# Shaping a nanobody against a cupin domain protein

The target is a cupin domain-containing protein from Eubacteriales: MSYFARMNPAVYTEPHGSVNYPIFTAENAPVSGVSASAAVYLNDEYPVPGVHEDNEGFYVYAGKGMAKVGDEETAISEGCCFYAPAGVKHQIKKDKDCGELKIFLFHF

The starting binder is a nanobody of 115 residues: EVQLVESGGGLVQAGESLRLSCAASGSPISKYTPGWYRQPPGKQREGVAAIFYGDYTSYAESVKGRFAISKANAKNTVYLQMNSLRPEDTAVYYCKVSRGGAAYWGQGTQVTVSS

Predicted starting complex, target first:
Amino acid sequence: MSYFARMNPAVYTEPHGSVNYPIFTAENAPVSGVSASAAVYLNDEYPVPGVHEDNEGFYVYAGKGMAKVGDEETAISEGCCFYAPAGVKHQIKKDKDCGELKIFLFHF
Amino acid sequence: EVQLVESGGGLVQAGESLRLSCAASGSPISKYTPGWYRQPPGKQREGVAAIFYGDYTSYAESVKGRFAISKANAKNTVYLQMNSLRPEDTAVYYCKVSRGGAAYWGQGTQVTVSS
């Protein structure tokens, strides 16, 4: 086990079209119940909402888009940080004039 | 921890149907967000279908209307019904369940669709 990890080259896409680059998973995380990944959003329309039993944090490190969390919706761009608490629906899309929206995701 | 075993793959002709099963053990699937992913030959693994918390389903555009994901909590099993199969559906199909960002994958089952 190591306290440090890099993006896993074994990337995959989600059904809504985002590309997921795992960093910390159940296999290598030094703390149980947490994870981290980089995600590249390529969808310019909202997908079916995500929702899960843990909390998820988001940090936009490149690009522009929109996020809807619960009943709140706002533009997001580099430097924006937000949370989807457990049980709260969330959706993310890139702006149409933006090639990619890059977000660091973490669950806790 | 949860272990996943996929079954139901095989060789079929275009237009036929298959039903994939993903048997879970070690933990109830009701605690997880299940999904099906596939890896076509020489391509990146891609998401096919998922059931989110609250039973919302999501499908890749290429399979909408042809594939259906479901689960039976009592059997601790996730299913993928694949109808009107096409040669481009040829791939290794993987079951995934996730919770807290942690993802658990099965070893995959091959689906080959001949023309």

Residues are numbered sequentially along each chain, without an antibody numbering scheme. All structures and changes in binding described here are computed, and none has been checked by measurement.

The site consists mostly of target loops, around Tyr12 to His16, Val48 to Asp54, and Lys89. The binder's framework meets the first stretch: Tyr37 and Trp105 pack on target Tyr12, while Arg45 and Gly47 form backbone hydrogen bonds with target Thr13. CDR2 lies against target Val51, Glu53 and Lys89. In CDR3, Lys96 and Arg99 form salt bridges with target Glu14 and Glu53, respectively. The starting binder serves as the current lead until a candidate outperforms it.

## 1. Y59I and G101F

Binder Tyr59 in CDR2 only grazes target Pro15, while Gly101 in CDR3 hydrogen bonds through its backbone to target Asp54. The predicted effect of Y59I with G101F is a loss of binding.

No reliable bound arrangement emerges. A phenyl ring may crowd a loop that approaches the target with its backbone, but either substitution could be responsible.

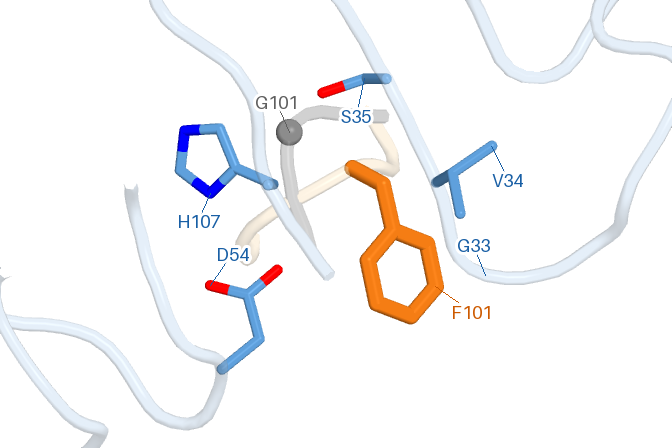
G101F near target Gly33, Ser35 and Asp54, with the old side chain in gray, the new one in orange and target residues in blue. Throughout, dashed lines are the polar contacts of just the one model drawn; only those that persist from model to model count as bonds in the text.

## 2. G100D

Gly100 in the binder's CDR3 also makes a backbone hydrogen bond to target Asp54. In this binder, G100D is predicted to reduce binding.

The candidate cannot be placed with confidence. A plausible cause is repulsion, since the new carboxylate would lie near the target's acidic Glu53 and Asp54.

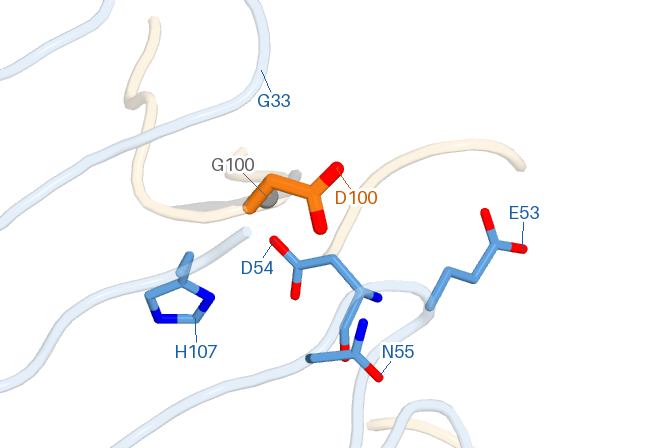
G100D laid onto the earlier design's pose, near target Glu53, Asp54 and His107.

## 3. Y53D and S58A

In CDR2, Tyr53 packs against target Val51 and Glu53, and Ser58 brushes target Pro15, His16 and Val48. The Y53D and S58A form of the binder is expected to grip the target less tightly.

Its position on the target is uncertain. Replacing an aromatic ring with a negative charge beside target Glu53 looks unfavorable, although S58A may contribute too.

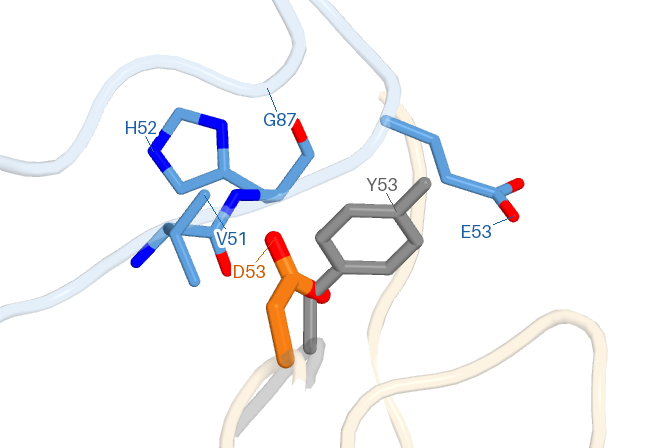
Y53D laid onto the earlier design's pose, beside target Val51, His52 and Glu53.

## 4. F52N and S58D

Binder Phe52 in CDR2 makes only glancing contact with target Val48 through Val51, and Ser58 sits loosely by target Pro15, His16 and Val48. With F52N and S58D, the modelled complex is likely far tighter than with the current lead.

Asn52 hydrogen bonds to the backbone of target Pro49. Asp58 packs against target Pro15, His16 and Val48 and hydrogen bonds to His16, while binder Tyr56 gains packing on target Pro49. Specific polar contacts replace loose ones, which probably explains the gain, though the credit cannot be divided. This candidate becomes the current lead.

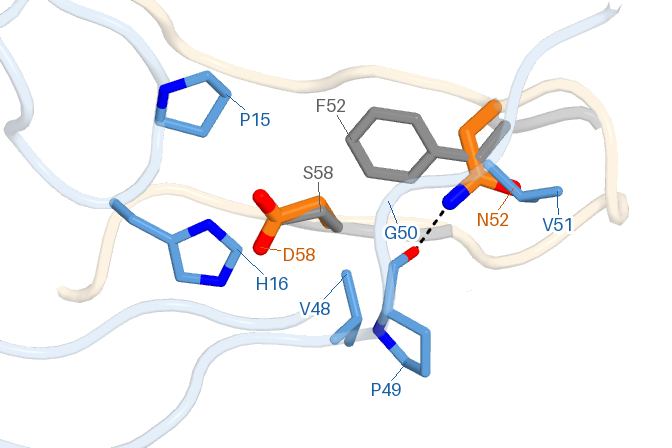
F52N and S58D with target Pro15, His16 and Val48 through Val51.

## 5. N52Y

The binder's Asn52 now hydrogen bonds to the backbone of target Pro49. In the predictions, N52Y appears to compromise binding severely.

There is no trustworthy pose to inspect. Tyrosine probably cannot reproduce the short amide's hydrogen bond, and its ring may fit poorly against this loop.

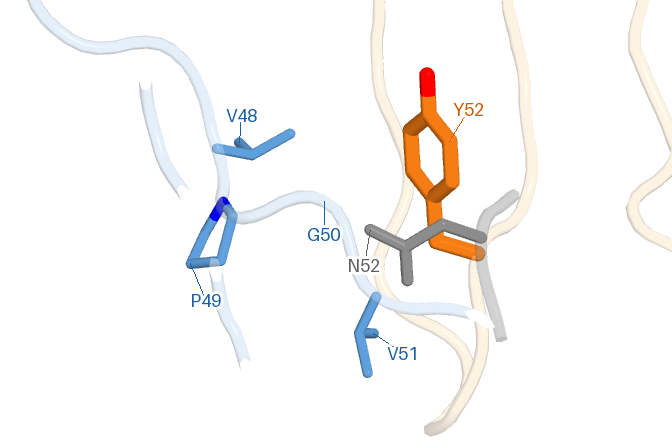
N52Y laid onto the earlier design's pose, by target Val48 through Val51.

## 6. N52Y and G100R

This candidate replaces both binder Asn52, the partner of target Pro49, and Gly100, which lightly touches target Asp54 and His107. For N52Y with G100R, predicted binding deteriorates sharply.

Tyr52 only skims the target, and Arg100 packs on target Gly33. Binder Tyr56 loses its packing on target Val48 and Pro49, as does Asp58 on target His16. N52Y alone is already very costly, so we learn only that arginine does not rescue it.

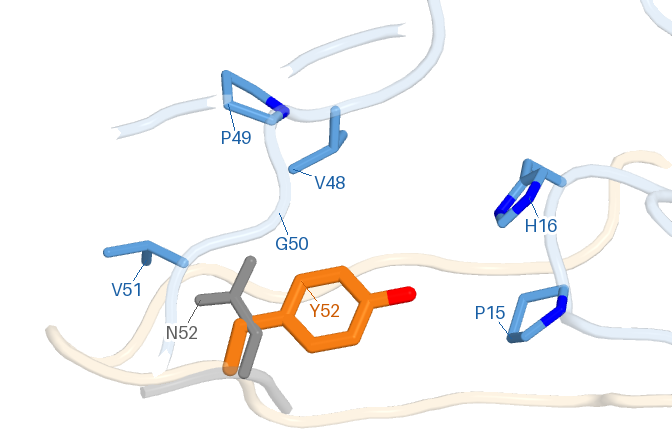
N52Y near target Pro15, His16, Pro49 and Val51.

## 7. T57I

Thr57 in the binder's CDR2 has only marginal contact with target Val48. The computed binding call for T57I is a gain.

Ile57 is just as marginal, so the contacts do not explain the result. An effect on the shape of CDR2 is possible. The substitution joins the current lead.

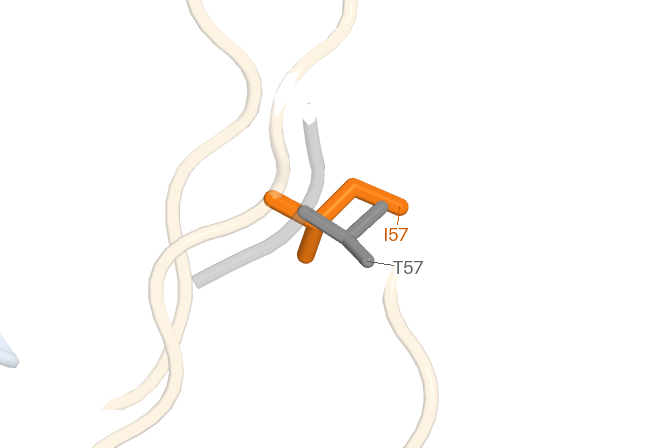
T57I, with no target residue close enough to be drawn.

## 8. I57M and D58S

Binder Ile57 grazes target Val48, while Asp58 packs on target Pro15, His16 and Val48 and hydrogen bonds to both the side chain and backbone of His16. In this binder, I57M with D58S reduces predicted binding.

Met57 stays peripheral, Ser58 loses the bonds to His16, and binder Ala60 stops packing on target Pro15. A salt bridge from binder Lys96 to target Glu14 does not compensate. Losing the aspartate is the likelier cause, though methionine may share the blame.

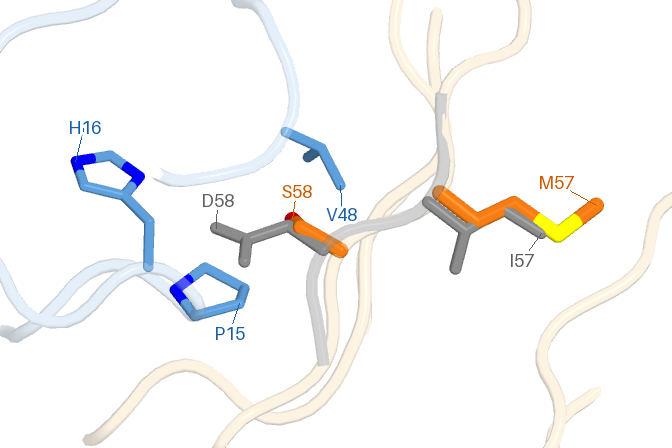
D58S and I57M with target Pro15, His16 and Val48.

## 9. N52S

Here a smaller polar residue replaces binder Asn52, which bonds to the backbone of target Pro49. The N52S form is predicted to grip the target less tightly.

Ser52 makes only faint contact with target Pro49 and Val51, and the hydrogen bond is gone. Polarity alone seems insufficient: serine is probably too short, whereas tyrosine has the wrong shape.

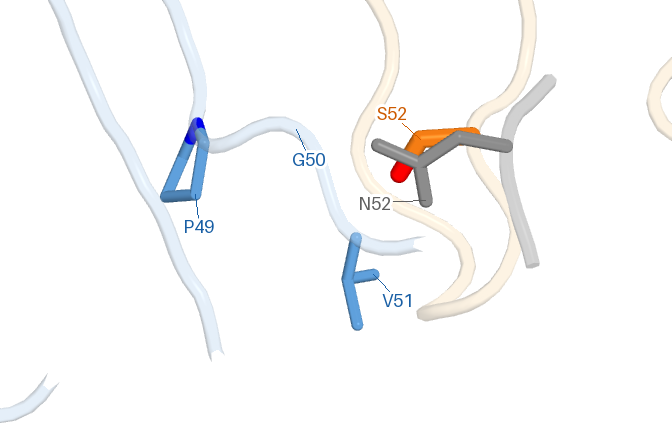
N52S beside target Pro49, Gly50 and Val51.

## 10. G100L and A103Q

In CDR3, Gly100 just reaches target Asp54, and Ala103 has no lasting contact with the target. The complex bearing G100L and A103Q is predicted to be tighter than with the current lead.

Leu100 packs against target Glu53 and Asp54, adding contact without the negative charge that aspartate brought. Gln103 packs on target Tyr12 and hydrogen bonds to it. Either or both may drive the gain, which comes despite binder Gln44 losing its packing on target Val11. Both substitutions are carried forward.

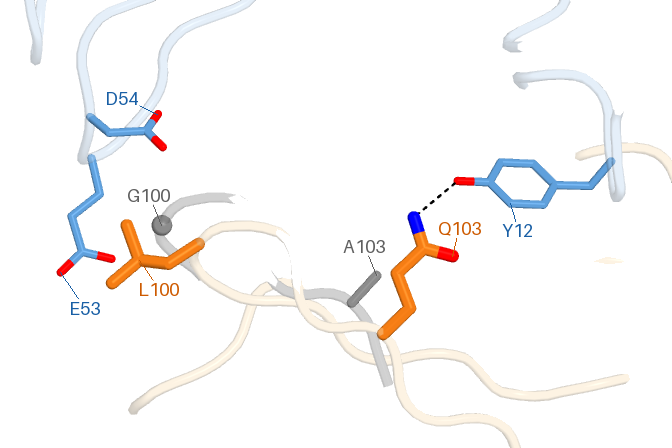
G100L and A103Q with target Tyr12, Glu53 and Asp54.

## 11. A50I

Ala50 in the binder's CDR2 lightly touches target Pro15. Computationally, A50I appears to compromise binding heavily.

Ile50 does pack on Pro15, and a few contacts appear elsewhere. However, binder Asp58 loses its packing and backbone hydrogen bond with target His16, and Gly101 loses a backbone bond to target Ala26. The added bulk probably nudges more valuable contacts out of place.

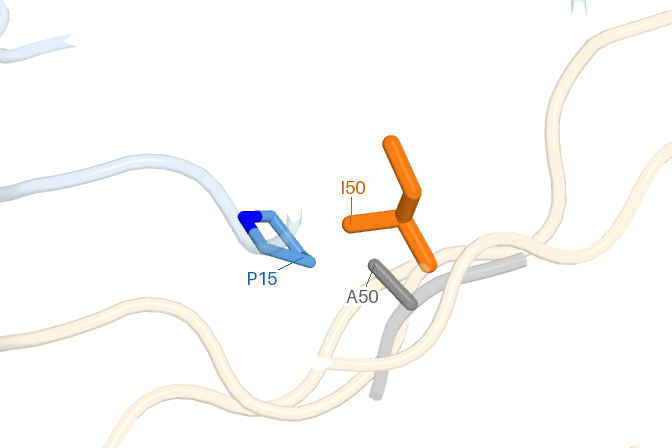
A50I next to target Pro15.

## 12. Y53F and D58T

Binder Tyr53 packs along target Val51, His52 and Glu53, and Asp58 holds target His16 through hydrogen bonds. With Y53F and D58T, expected binding deteriorates greatly.

Phe53 preserves the ring's packing. Thr58 still packs on target Pro15 and His16 but lacks the hydrogen bonds, and binder Gln103 no longer packs on target Tyr12. As with serine, suspicion falls on position 58, although the missing tyrosine hydroxyl is not tested separately.

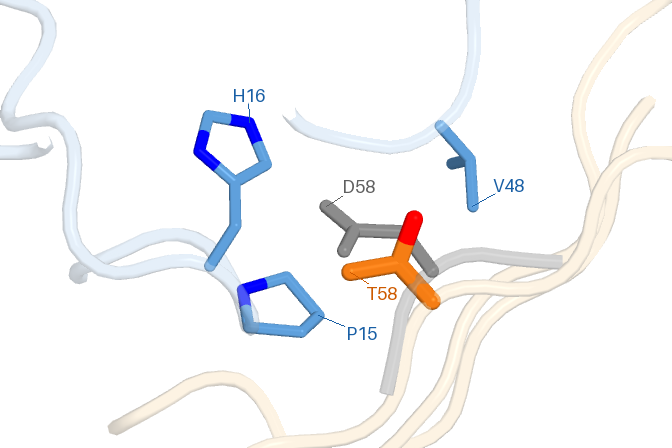
D58T with target Pro15, His16 and Val48.

## 13. N52V and A102L

Binder Asn52 bonds to the backbone of target Pro49, while Ala102 in CDR3 grazes target Ala26. The predicted call for N52V with A102L is a loss.

Leu102 gains packing on target Thr25, Ala26 and Ser35. Valine's side chain cannot hydrogen bond, however, and binder Tyr53 loses its packing on target His52 and Glu53. The result fits the other replacements of Asn52 and leaves the value of leucine alone unknown.

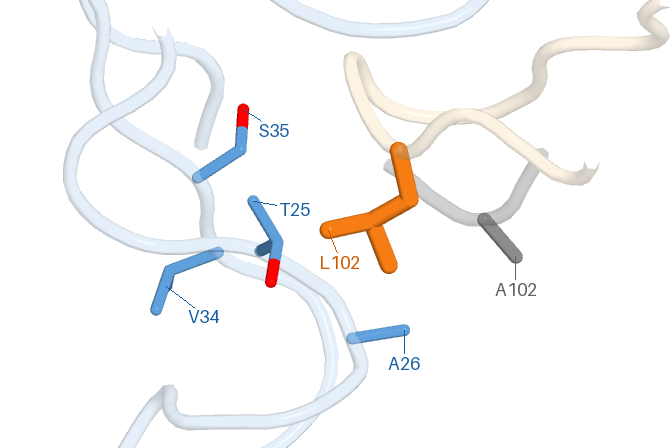
A102L near target Thr25, Ala26, Val34 and Ser35.

## 14. Y59R

The binder's Tyr59 sits at the fringe of target Pro15. In this binder, Y59R leaves predicted binding about the same.

Arg59 touches Pro15 just as lightly, suggesting that this side chain contributes little. Binder Asp58 also comes near the like charge of target Glu14, with no evident net cost. The current lead keeps its tyrosine.

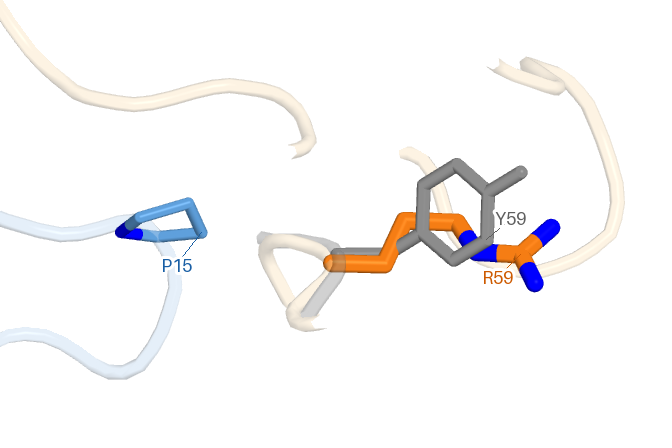
Y59R near target Pro15.

## 15. Y53R and Y59P

Binder Tyr53 lies along target Val51 through Glu53, and Tyr59 brushes target Pro15. The Y53R and Y59P form is expected to grip the target far less tightly.

The binder shifts, and Arg53 packs only on target His52. Binder Gln44 and Asp58 lose hydrogen bonds to the backbone of target Ala10 and His16, respectively, and Leu100 comes away from target Glu53. Losing the ring may matter, but proline could also distort the backbone beside Asp58.

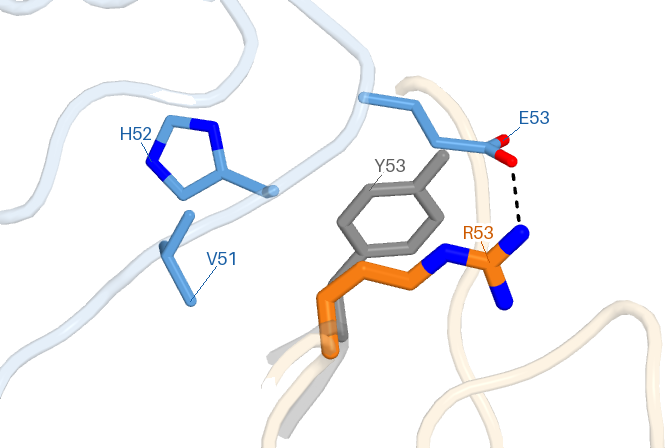
Y53R with target Val51, His52 and Glu53.

## 16. Y56H and G101D

Tyr56 in CDR2 packs on target Val48, Pro49, Val51 and Lys89 and hydrogen bonds to Lys89. Binder Gly101 makes a backbone bond with target Ala26. With Y56H and G101D, the modelled complex is likely much looser than with the current lead.

His56 retains only slight contact. Asp101 keeps the Ala26 bond, packs on target Ala26, Gly33 and Val34, and bonds to the Gly33 backbone. The smaller ring's lost packing is a reasonable explanation, though confining a charge at position 101 could also be costly.

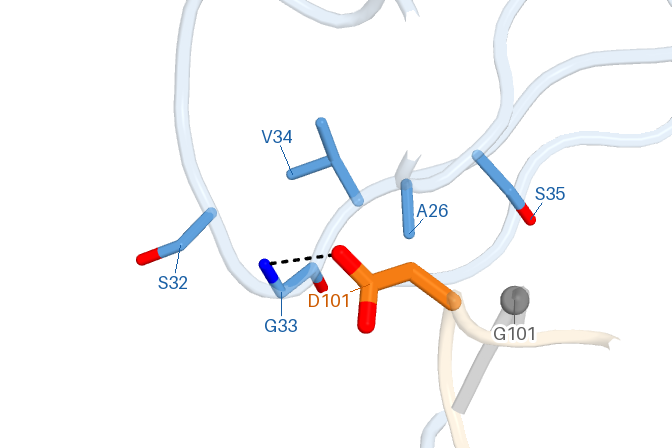
G101D among target Ala26, Gly33, Val34 and Ser35.

## 17. G54W

Gly54 in the binder's CDR2 makes slight contact with target Val51. In the model, G54W appears to compromise binding severely.

Trp54 packs on target Val51 and Lys89, so the contacts alone do not account for the loss. Glycine may permit a turn that a bulky residue strains.

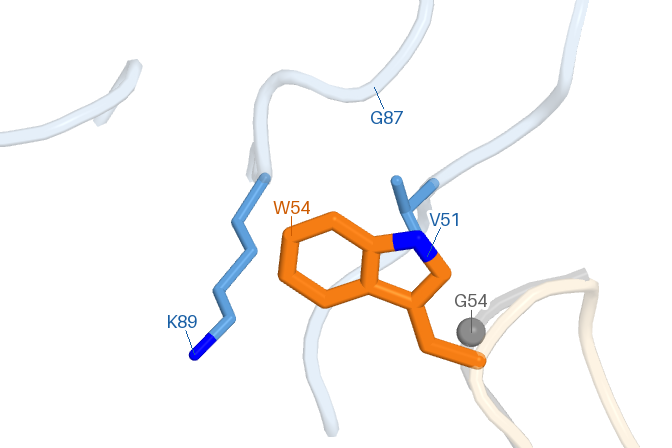
G54W near target Val51, Gly87 and Lys89.

## What the target wants from a binder

The best design is candidate 10, which carries F52N, T57I, S58D, G100L and A103Q. It has a confidently modelled interface and is predicted to bind far better than the starting nanobody.

Its sequence is: EVQLVESGGGLVQAGESLRLSCAASGSPISKYTPGWYRQPPGKQREGVAAINYGDYIDYAESVKGRFAISKANAKNTVYLQMNSLRPEDTAVYYCKVSRLGAQYWGQGTQVTVSS

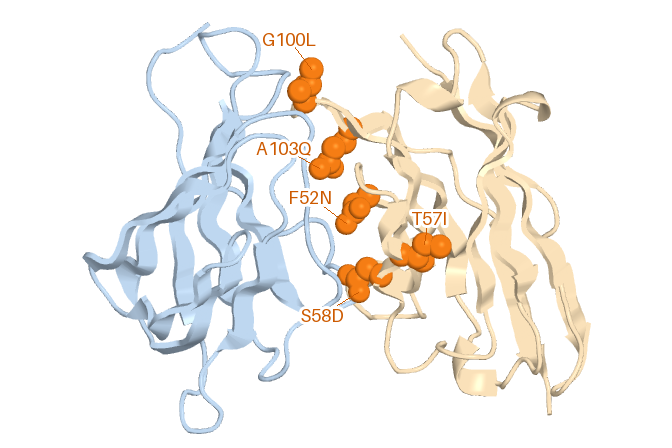
The whole final complex, with the target in pale blue, the binder in pale orange and side chains that differ from the start as orange spheres.

The predictions favor short polar side chains with the right reach in CDR2: Asn52 for the backbone of target Pro49, and Asp58 for target His16. Around them, aromatic Tyr53 and Tyr56 cover the target's Val48 to Glu53 loop and Lys89, although neither is tested alone. Isoleucine is favored over threonine at binder position 57, for reasons that remain unclear.

In CDR3, the favored combination is uncharged Leu100 against the target's acidic Glu53 and Asp54, with Gln103 on target Tyr12. These supplement contacts that no candidate tests directly: binder Tyr37, Arg45, Lys96 and Trp105 around target Tyr12, backbone pairing with target Thr13, and the salt bridge from binder Arg99 to target Glu53.

The predictions argue against bulk at binder positions 50 and 54, a negative charge at 100, and replacing Asn52. Less directly, they favor keeping Asp58 and Gly101. Extra packing at one position seems to help only when the surrounding hydrogen bonds and loop shapes can survive it.